# Swapping side chains on a nanobody against ribosomal protein uL30

The target was the large ribosomal subunit protein uL30 from Clostridia, and the binder was a 112-residue nanobody. All structures and binding changes here came from computer prediction, not from laboratory measurement.

Target sequence: MAETKKPAAKKPAAKKPAVKKAASLTIKLTRSLSGRSEKQIATAQSLGLKKIGDVTVQPDNAQTNGKIAKISHMVLVTKA

Starting nanobody: EVQLVESGGGLVQAGGSLRLSCVASGITVSTRIIAWYRQPPGNERDWVATIYLDDTDYADSVKGRFTVSRDNAKNTLYLQMNSLEPEDTATYYCWDIFTQIWGQGTLVTVSS

A model of the two together, with the target as the first chain:
């Protein structure tokens, strides 16, 4: 009789639960770019690092990690 | 807890070969940026090599002689050292860039 197709409770297009970790990396240049290869210098500069003490905040993703790996001996990386 | 344990060090003659191991726990080596460093007696730690995914990078002083590899099933990195020279004498460490955890180190002594 009232066996109707009640739509189930409205499907929540609930936003994905807030991602609490917007994972970010703080990257600090700790060694001079002077005398490094052009590829290493370009990698550091693409992250915004030019001189000792420069700091950038970047997302924790594969592109950033790949750049860090090329200059791993010249940077200090911490979670932002 | 994150741990890195190096092994495989020892005494070897110049021209010889040695393979070091770094066994990790608390992290997964296949997804991490992990480096080998070495500290010669009385000196600061020097960068040796870095591995991330399929990319490896080496200091000029070891390029062509040292090779980094990993065994993901054992969560282990290796450093294959060939054509060893007395200048390669050092304590060798592996290091995870994110946790900044160092292992205990393994001593390599290359005699002439």
């Amino acid at each position: 009789m009232a066996e109707t197709k009640k739509p189930a409770a409205k499907k929540p297009a609930a936003k994905k639960p807030a991602v609490k970790k917007a994972a970010s990396l703080t990257i600090k240049l700790t060694r001079s770019l002077s005398g490094r290869s052009e590829k290493q210098i370009a990698t550091a500069q693409s992250l915004g690092l030019k001189k000792i003490g420069d700091v950038t905040v970047q997302p924790d993703n594969a592109q950033t990690n790949g750049k860090i790996a090329k200059i791993s001996h010249m940077v200090l990386v911490t979670k932002a | 807890e994150v741990q890195l344990v190096e092994s495989g060090g020892g005494l070897v003659q110049a021209g010889g070969s040695l393979r070091l191991s770094c066994v990790a726990s608390g992290i997964t080596v296949s997804t991490r940026i992990i480096a080998w460093y070495r500290q010669p007696p009385g000196n600061e730690r020097d960068w040796v090599a870095t591995i991330y995914l399929d990319d490896t990078d080496y200091a000029d002083s070891v390029k062509g002689r040292f090779t980094v590899s990993r065994d993901n099933a054992k969560n282990t990195l290796y450093l294959q050292m060939n054509s060893l020279e007395p200048e390669d004498t050092a304590t060798y460490y592996c290091w995870d860039i994110f946790t900044q955890i160092w292992g205990q180190g393994t001593l390599v002594t290359v005699s002439s």

Residues are numbered sequentially along each chain, not by an antibody scheme.

In the starting model, the binder's I33 (CDR1) and Y52 (CDR2) lay against a target helix, together covering N65, G66, I68 and A69. In the target loop that follows, S72 took a hydrogen bond from binder T50, and H73 met the framework residue W47. From CDR3, I97 touched target S72 and V77, F98 touched L25, and Q100 hydrogen-bonded to the backbone of V77, a strand residue.

Each trial altered the working design, meaning the best one so far.

## 1. Y52I and F98W

Binder Y52 had covered target N65, G66 and A69, while F98 had rested on L25. With both swaps, the complex was predicted to form far less readily. No reliable pose emerged, and the pair was dropped. Isoleucine may cover the helix less well than a flat ring, or tryptophan may be too bulky.

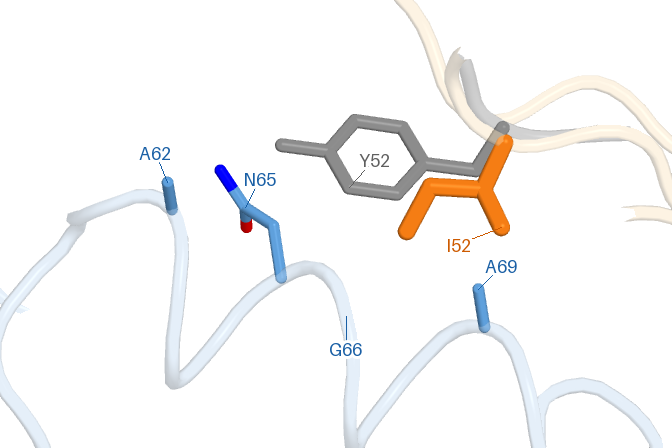
Y52I, overlaid on the earlier pose near target N65, G66 and A69, with the old side chain gray, the new one orange and target residues blue. Dashes in these pictures mark polar contacts in a single prediction; only those that persist from model to model count as bonds in the text.

## 2. I33L and Y52G

Both binder residues had sat on the target helix, sharing N65 and A69. This variant was predicted to bind much less tightly than the working design. It could not be placed with confidence. Glycine removes the whole ring at 52, although the leucine might have been harmful on its own.

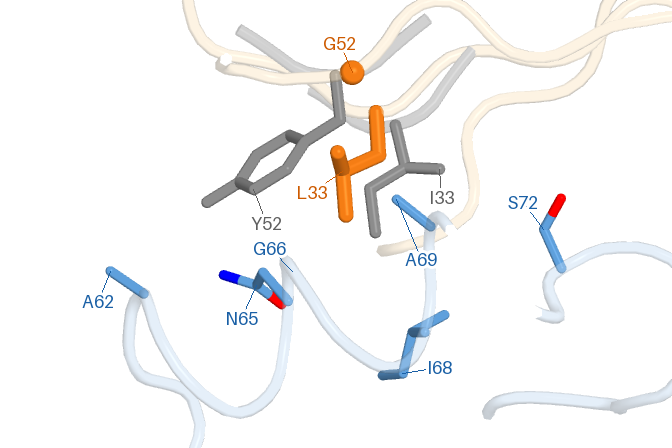
I33L and Y52G beside target N65, G66, I68 and A69.

## 3. I33L

Here only binder I33, which touched target N65, I68 and A69, was changed. Predicted binding strength shrank sharply, and again no dependable pose was found. Leucine matches isoleucine in size and greasiness but branches one carbon farther from the backbone, so this spot probably demands a particular shape.

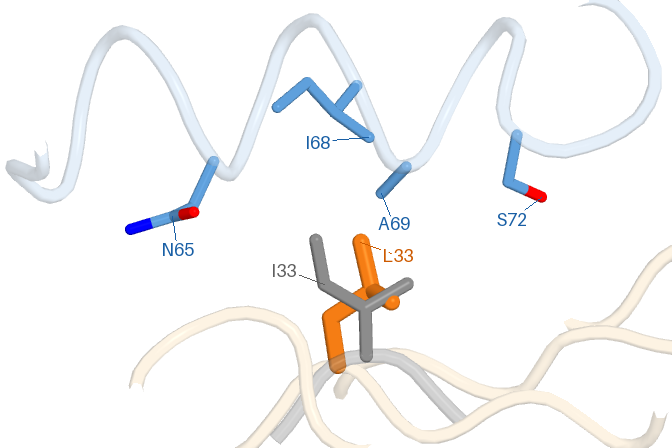
I33L beside target N65, I68, A69 and S72.

## 4. I34L, D54G, D55G and I97L

Of these binder residues, only I97 had steady contacts, with target S72 and V77. The swaps yielded a far looser binder in the prediction, with no trustworthy pose. Adjacent glycines may have slackened CDR2, or L34 may have disturbed the support beneath I33, but no single swap could be blamed.

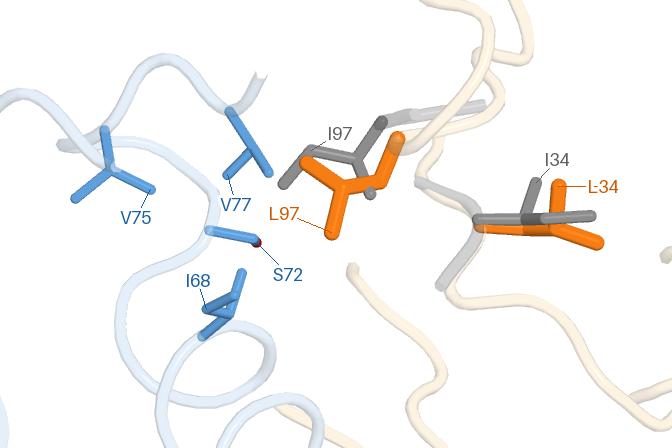
I97L and I34L, overlaid on the earlier pose near target I68, S72 and V77.

## 5. I33Y and Y52L

These swaps moved the aromatic ring from one binder position to the other, over target N65, G66, I68 and A69. The modelled complex formed much less readily and had no convincing pose. The two sites seemed not to be interchangeable, consistent with a need for an exact fit at 33.

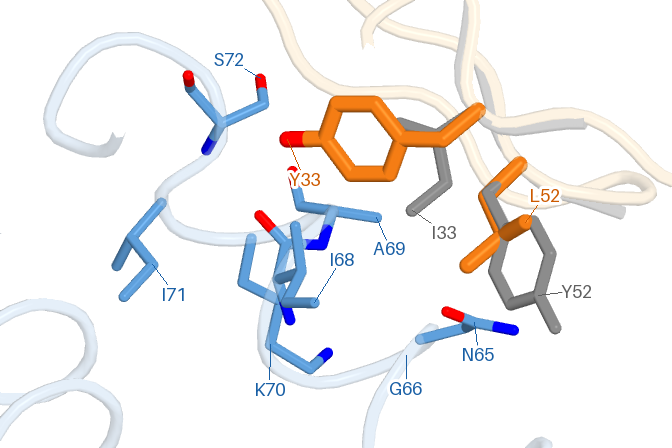
I33Y and Y52L, overlaid on the earlier pose near target N65, I68 and A69.

## 6. I33P, Y52F, D57E and Q100E

Besides the helix contacts at 33 and 52, this trial changed binder D57, which grazed target K70, and Q100, which bonded to the V77 backbone. Expected affinity stood far below that of the working design. The pose was uncertain. Proline, which restricts the backbone, was a plausible culprit, and the milder Y52F could not be judged separately.

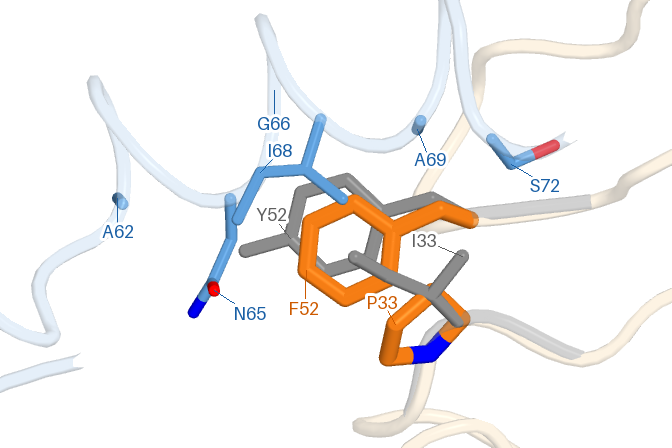
Y52F and I33P, overlaid on the earlier pose near target N65, G66, I68 and A69.

## 7. S30R, I33S, F98R and Q100N

Binder S30 had no lasting contact, whereas I33 touched the target helix, F98 touched L25 and Q100 bonded to V77. The complex was expected to form far less readily, and no firm pose appeared. Trading two hydrophobic contacts for polar side chains was a likely cost, and the shorter asparagine may not have reached V77.

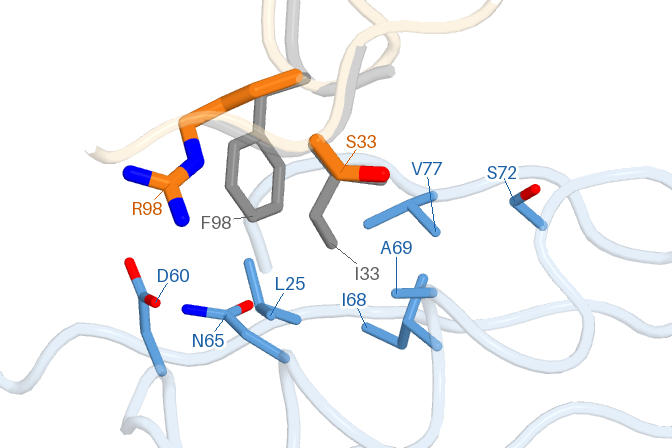
I33S and F98R, overlaid on the earlier pose near target L25, N65, I68 and V77.

## 8. T50Q and I97T

Binder T50 had hydrogen-bonded to target S72, and I97 had lain against S72 and V77. The variant was computed to bind far less tightly, without a credible pose. Glutamine may be too long for threonine's bond, and threonine offers a valine less hydrophobic surface than isoleucine does. The starting nanobody remained the working design.

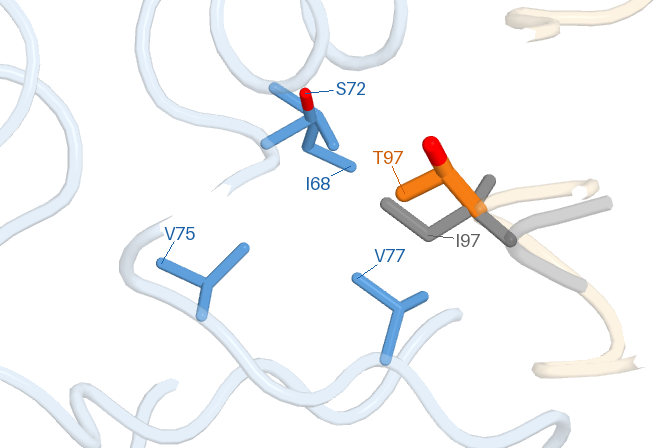
I97T beside target I68, S72 and V77.

## 9. D57F

Binder D57, in CDR2, had only brushed target K70. With this swap, predicted binding strength grew. F57 settled against A69 and K70 on the helix. An aspartate looks like the natural partner for a lysine, but a ring can cover both alanine's methyl group and lysine's hydrocarbon stem, which probably mattered more here. D57F was carried forward.

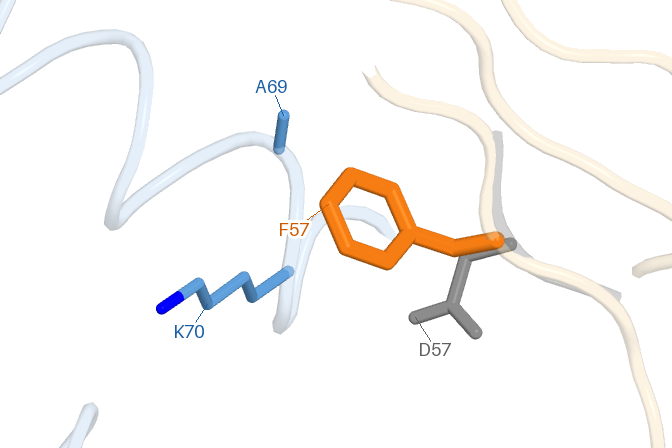
D57F beside target A69 and K70.

## 10. T56I

Binder T56, next door in CDR2, had no steady hold on the target. The swap yielded a binder predicted to be about equivalent to the working design. I56 made no regular contact either, suggesting that added hydrophobic surface does little without a partner. It was not kept.

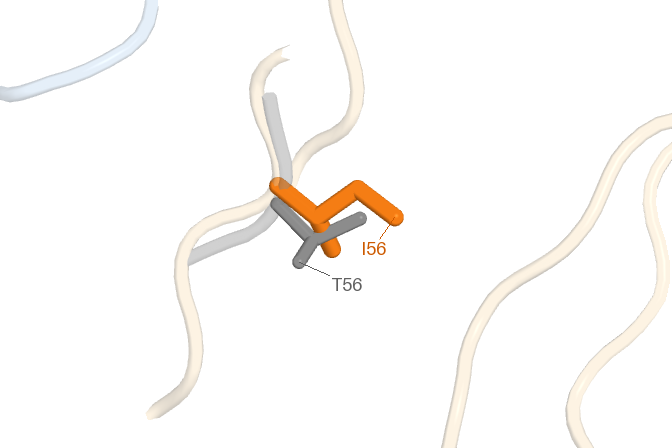
T56I, with no target residue close enough to be drawn.

## 11. I33S, D54S, F57Y and F98R

In the working design, binder I33 and F57 lay on the target helix, D54 was free, and F98 reached L25, V77 and K79. The predicted complex formed far less readily and lacked a reliable pose. I33S and F98R had also appeared in trial 7, making them the main suspects, and arginine near K79 could add charge repulsion. The set was discarded.

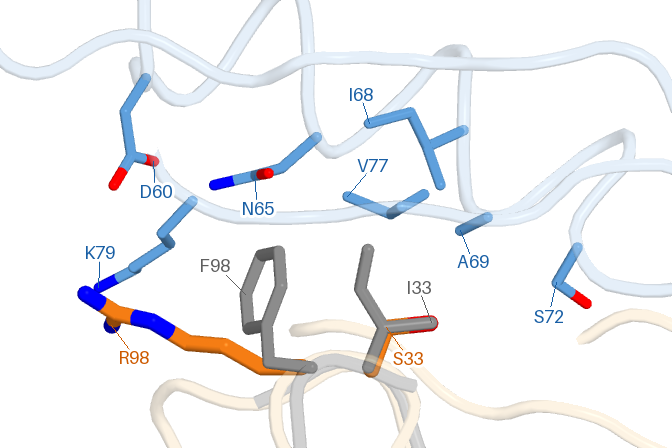
F98R and I33S, overlaid on the earlier pose near target N65, I68, V77 and K79.

## 12. L53E and F98L

Binder L53, in CDR2, had no steady contact, while F98 lay against target L25, V77 and K79. Predicted affinity stood above that of the working design. E53 stayed clear of the target, and L98 only skimmed L25 and V77, so the contacts did not explain the gain. A smaller residue at 98 may have eased crowding, or glutamate may have suited this lysine-rich target. Both swaps were kept.

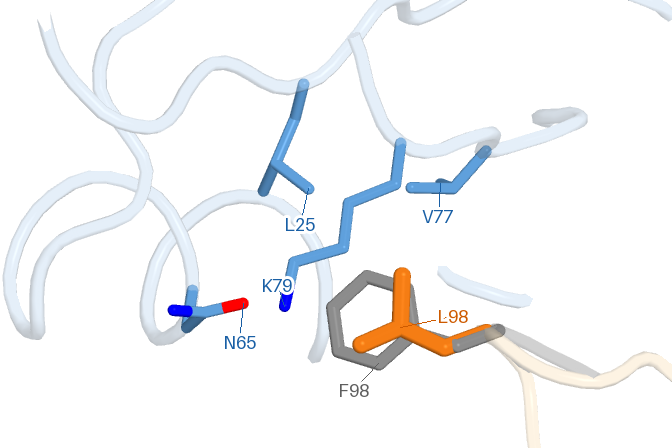
F98L beside target L25, N65, V77 and K79.

## 13. L98Y

Binder L98 had been in light contact with target L25 and V77. With tyrosine there, the complex was predicted to form much less readily. Yet Y98 pressed against L25, N65, V77 and K79 and hydrogen-bonded to N65. These richer contacts did not account for the loss, though fitting the larger, polar ring may have strained the neighboring interface. Leucine stayed.

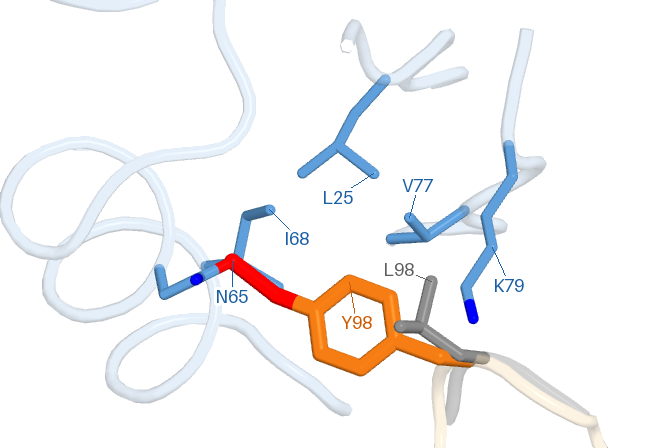
L98Y beside target L25, N65, V77 and K79.

## 14. D55E and F57D

Binder D55 had no regular partner, and F57 covered target A69 and K70. This variant was predicted to bind less tightly than the working design. E55 just reached G66 and K70, while D57 lost A69 and merely grazed K70. Mirroring trial 9, this suggested that acids near the lysine could not replace the ring's packing. Neither swap was retained.

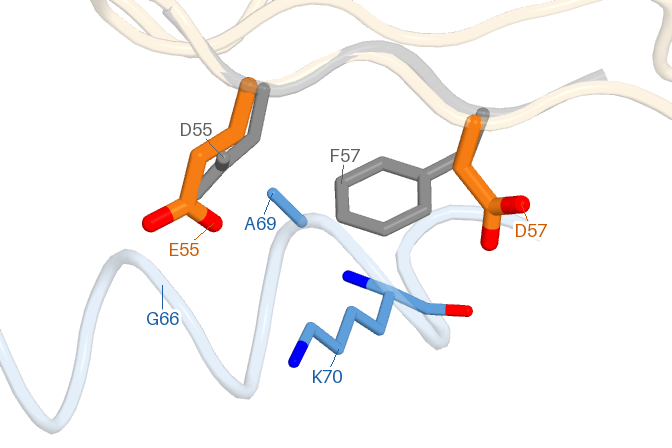
F57D and D55E beside target G66, A69 and K70.

## 15. I33R, T50R, I97D and L98M

Binder I33 had touched the target helix, T50 had met A69 and bonded to S72, and I97 and L98 had both reached V77. Computed binding strength fell steeply, leaving no believable pose. Three charged side chains had entered a snug, largely uncharged interface, where shedding their water would probably be costly. The working design was unchanged.

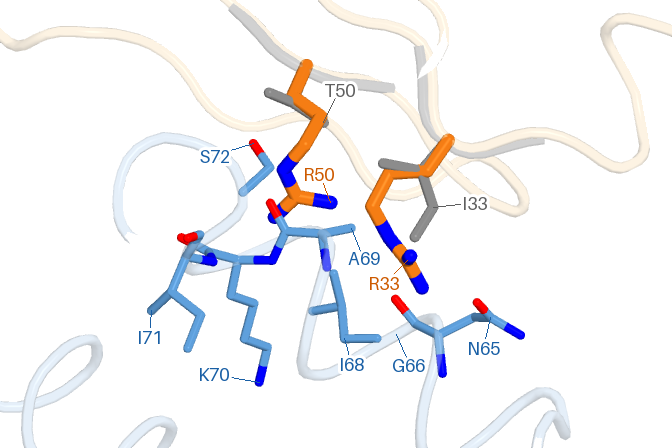
I33R and T50R, overlaid on the earlier pose near target N65, I68, A69 and S72.

## 16. T28I, D54S, D55K and I97L

Binder T28 (CDR1), D54 and D55 had no steady contacts, while I97 touched target S72 and V77. Together the swaps yielded a tighter predicted binder. L97 kept those contacts and added I68, and binder Q100 now lay against target L76. The other new residues remained off the target. Better packing by L97 was a plausible cause, but it was never tested alone and had also been part of the loss in trial 4. All four swaps were kept.

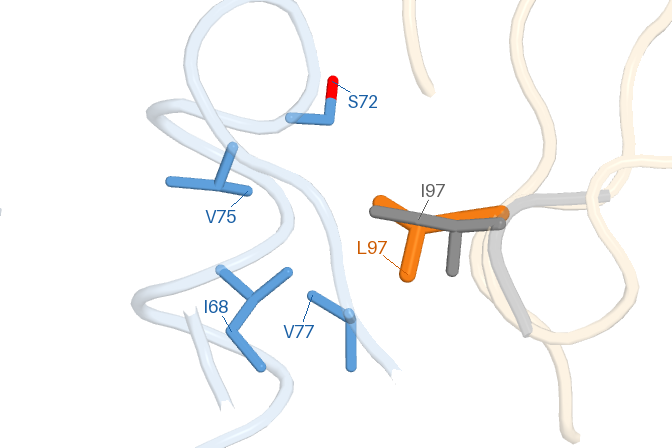
I97L beside target I68, S72 and V77.

## The resulting design

The best design carried T28I, L53E, D54S, D55K, D57F, I97L and F98L. It was predicted to bind far better than the starting nanobody, with a confidently modelled interface.

Final nanobody: EVQLVESGGGLVQAGGSLRLSCVASGIIVSTRIIAWYRQPPGNERDWVATIYESKTFYADSVKGRFTVSRDNAKNTLYLQMNSLEPEDTATYYCWDLLTQIWGQGTLVTVSS

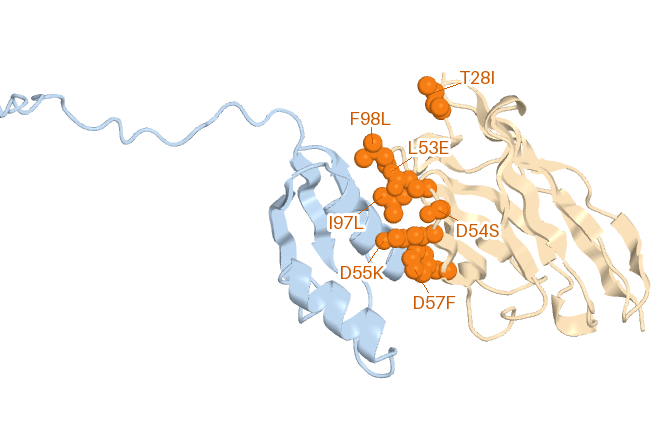
The whole final complex, with the target pale blue, the binder pale orange and side chains that differ from the start as orange spheres.

## What this target wants from a binder

The predictions favored close, mostly hydrophobic packing on the target helix from N65 to K70. That meant isoleucine at binder position 33, tyrosine at 52 (never changed alone), and phenylalanine rather than aspartate at 57. At the adjoining loop, the favored design kept the small T50 bonded to target S72, and the untested W47 against H73. In CDR3, it placed L97 on target I68, S72 and V77, L98 on K79, and Q100 on L76.

The predictions argued against replacing I33, even with leucine, and against tyrosine at 98, despite its extra contacts. Combinations that put charged or more polar residues at 33, 50, 97 or 98 also fared badly, although individual blame there remained uncertain.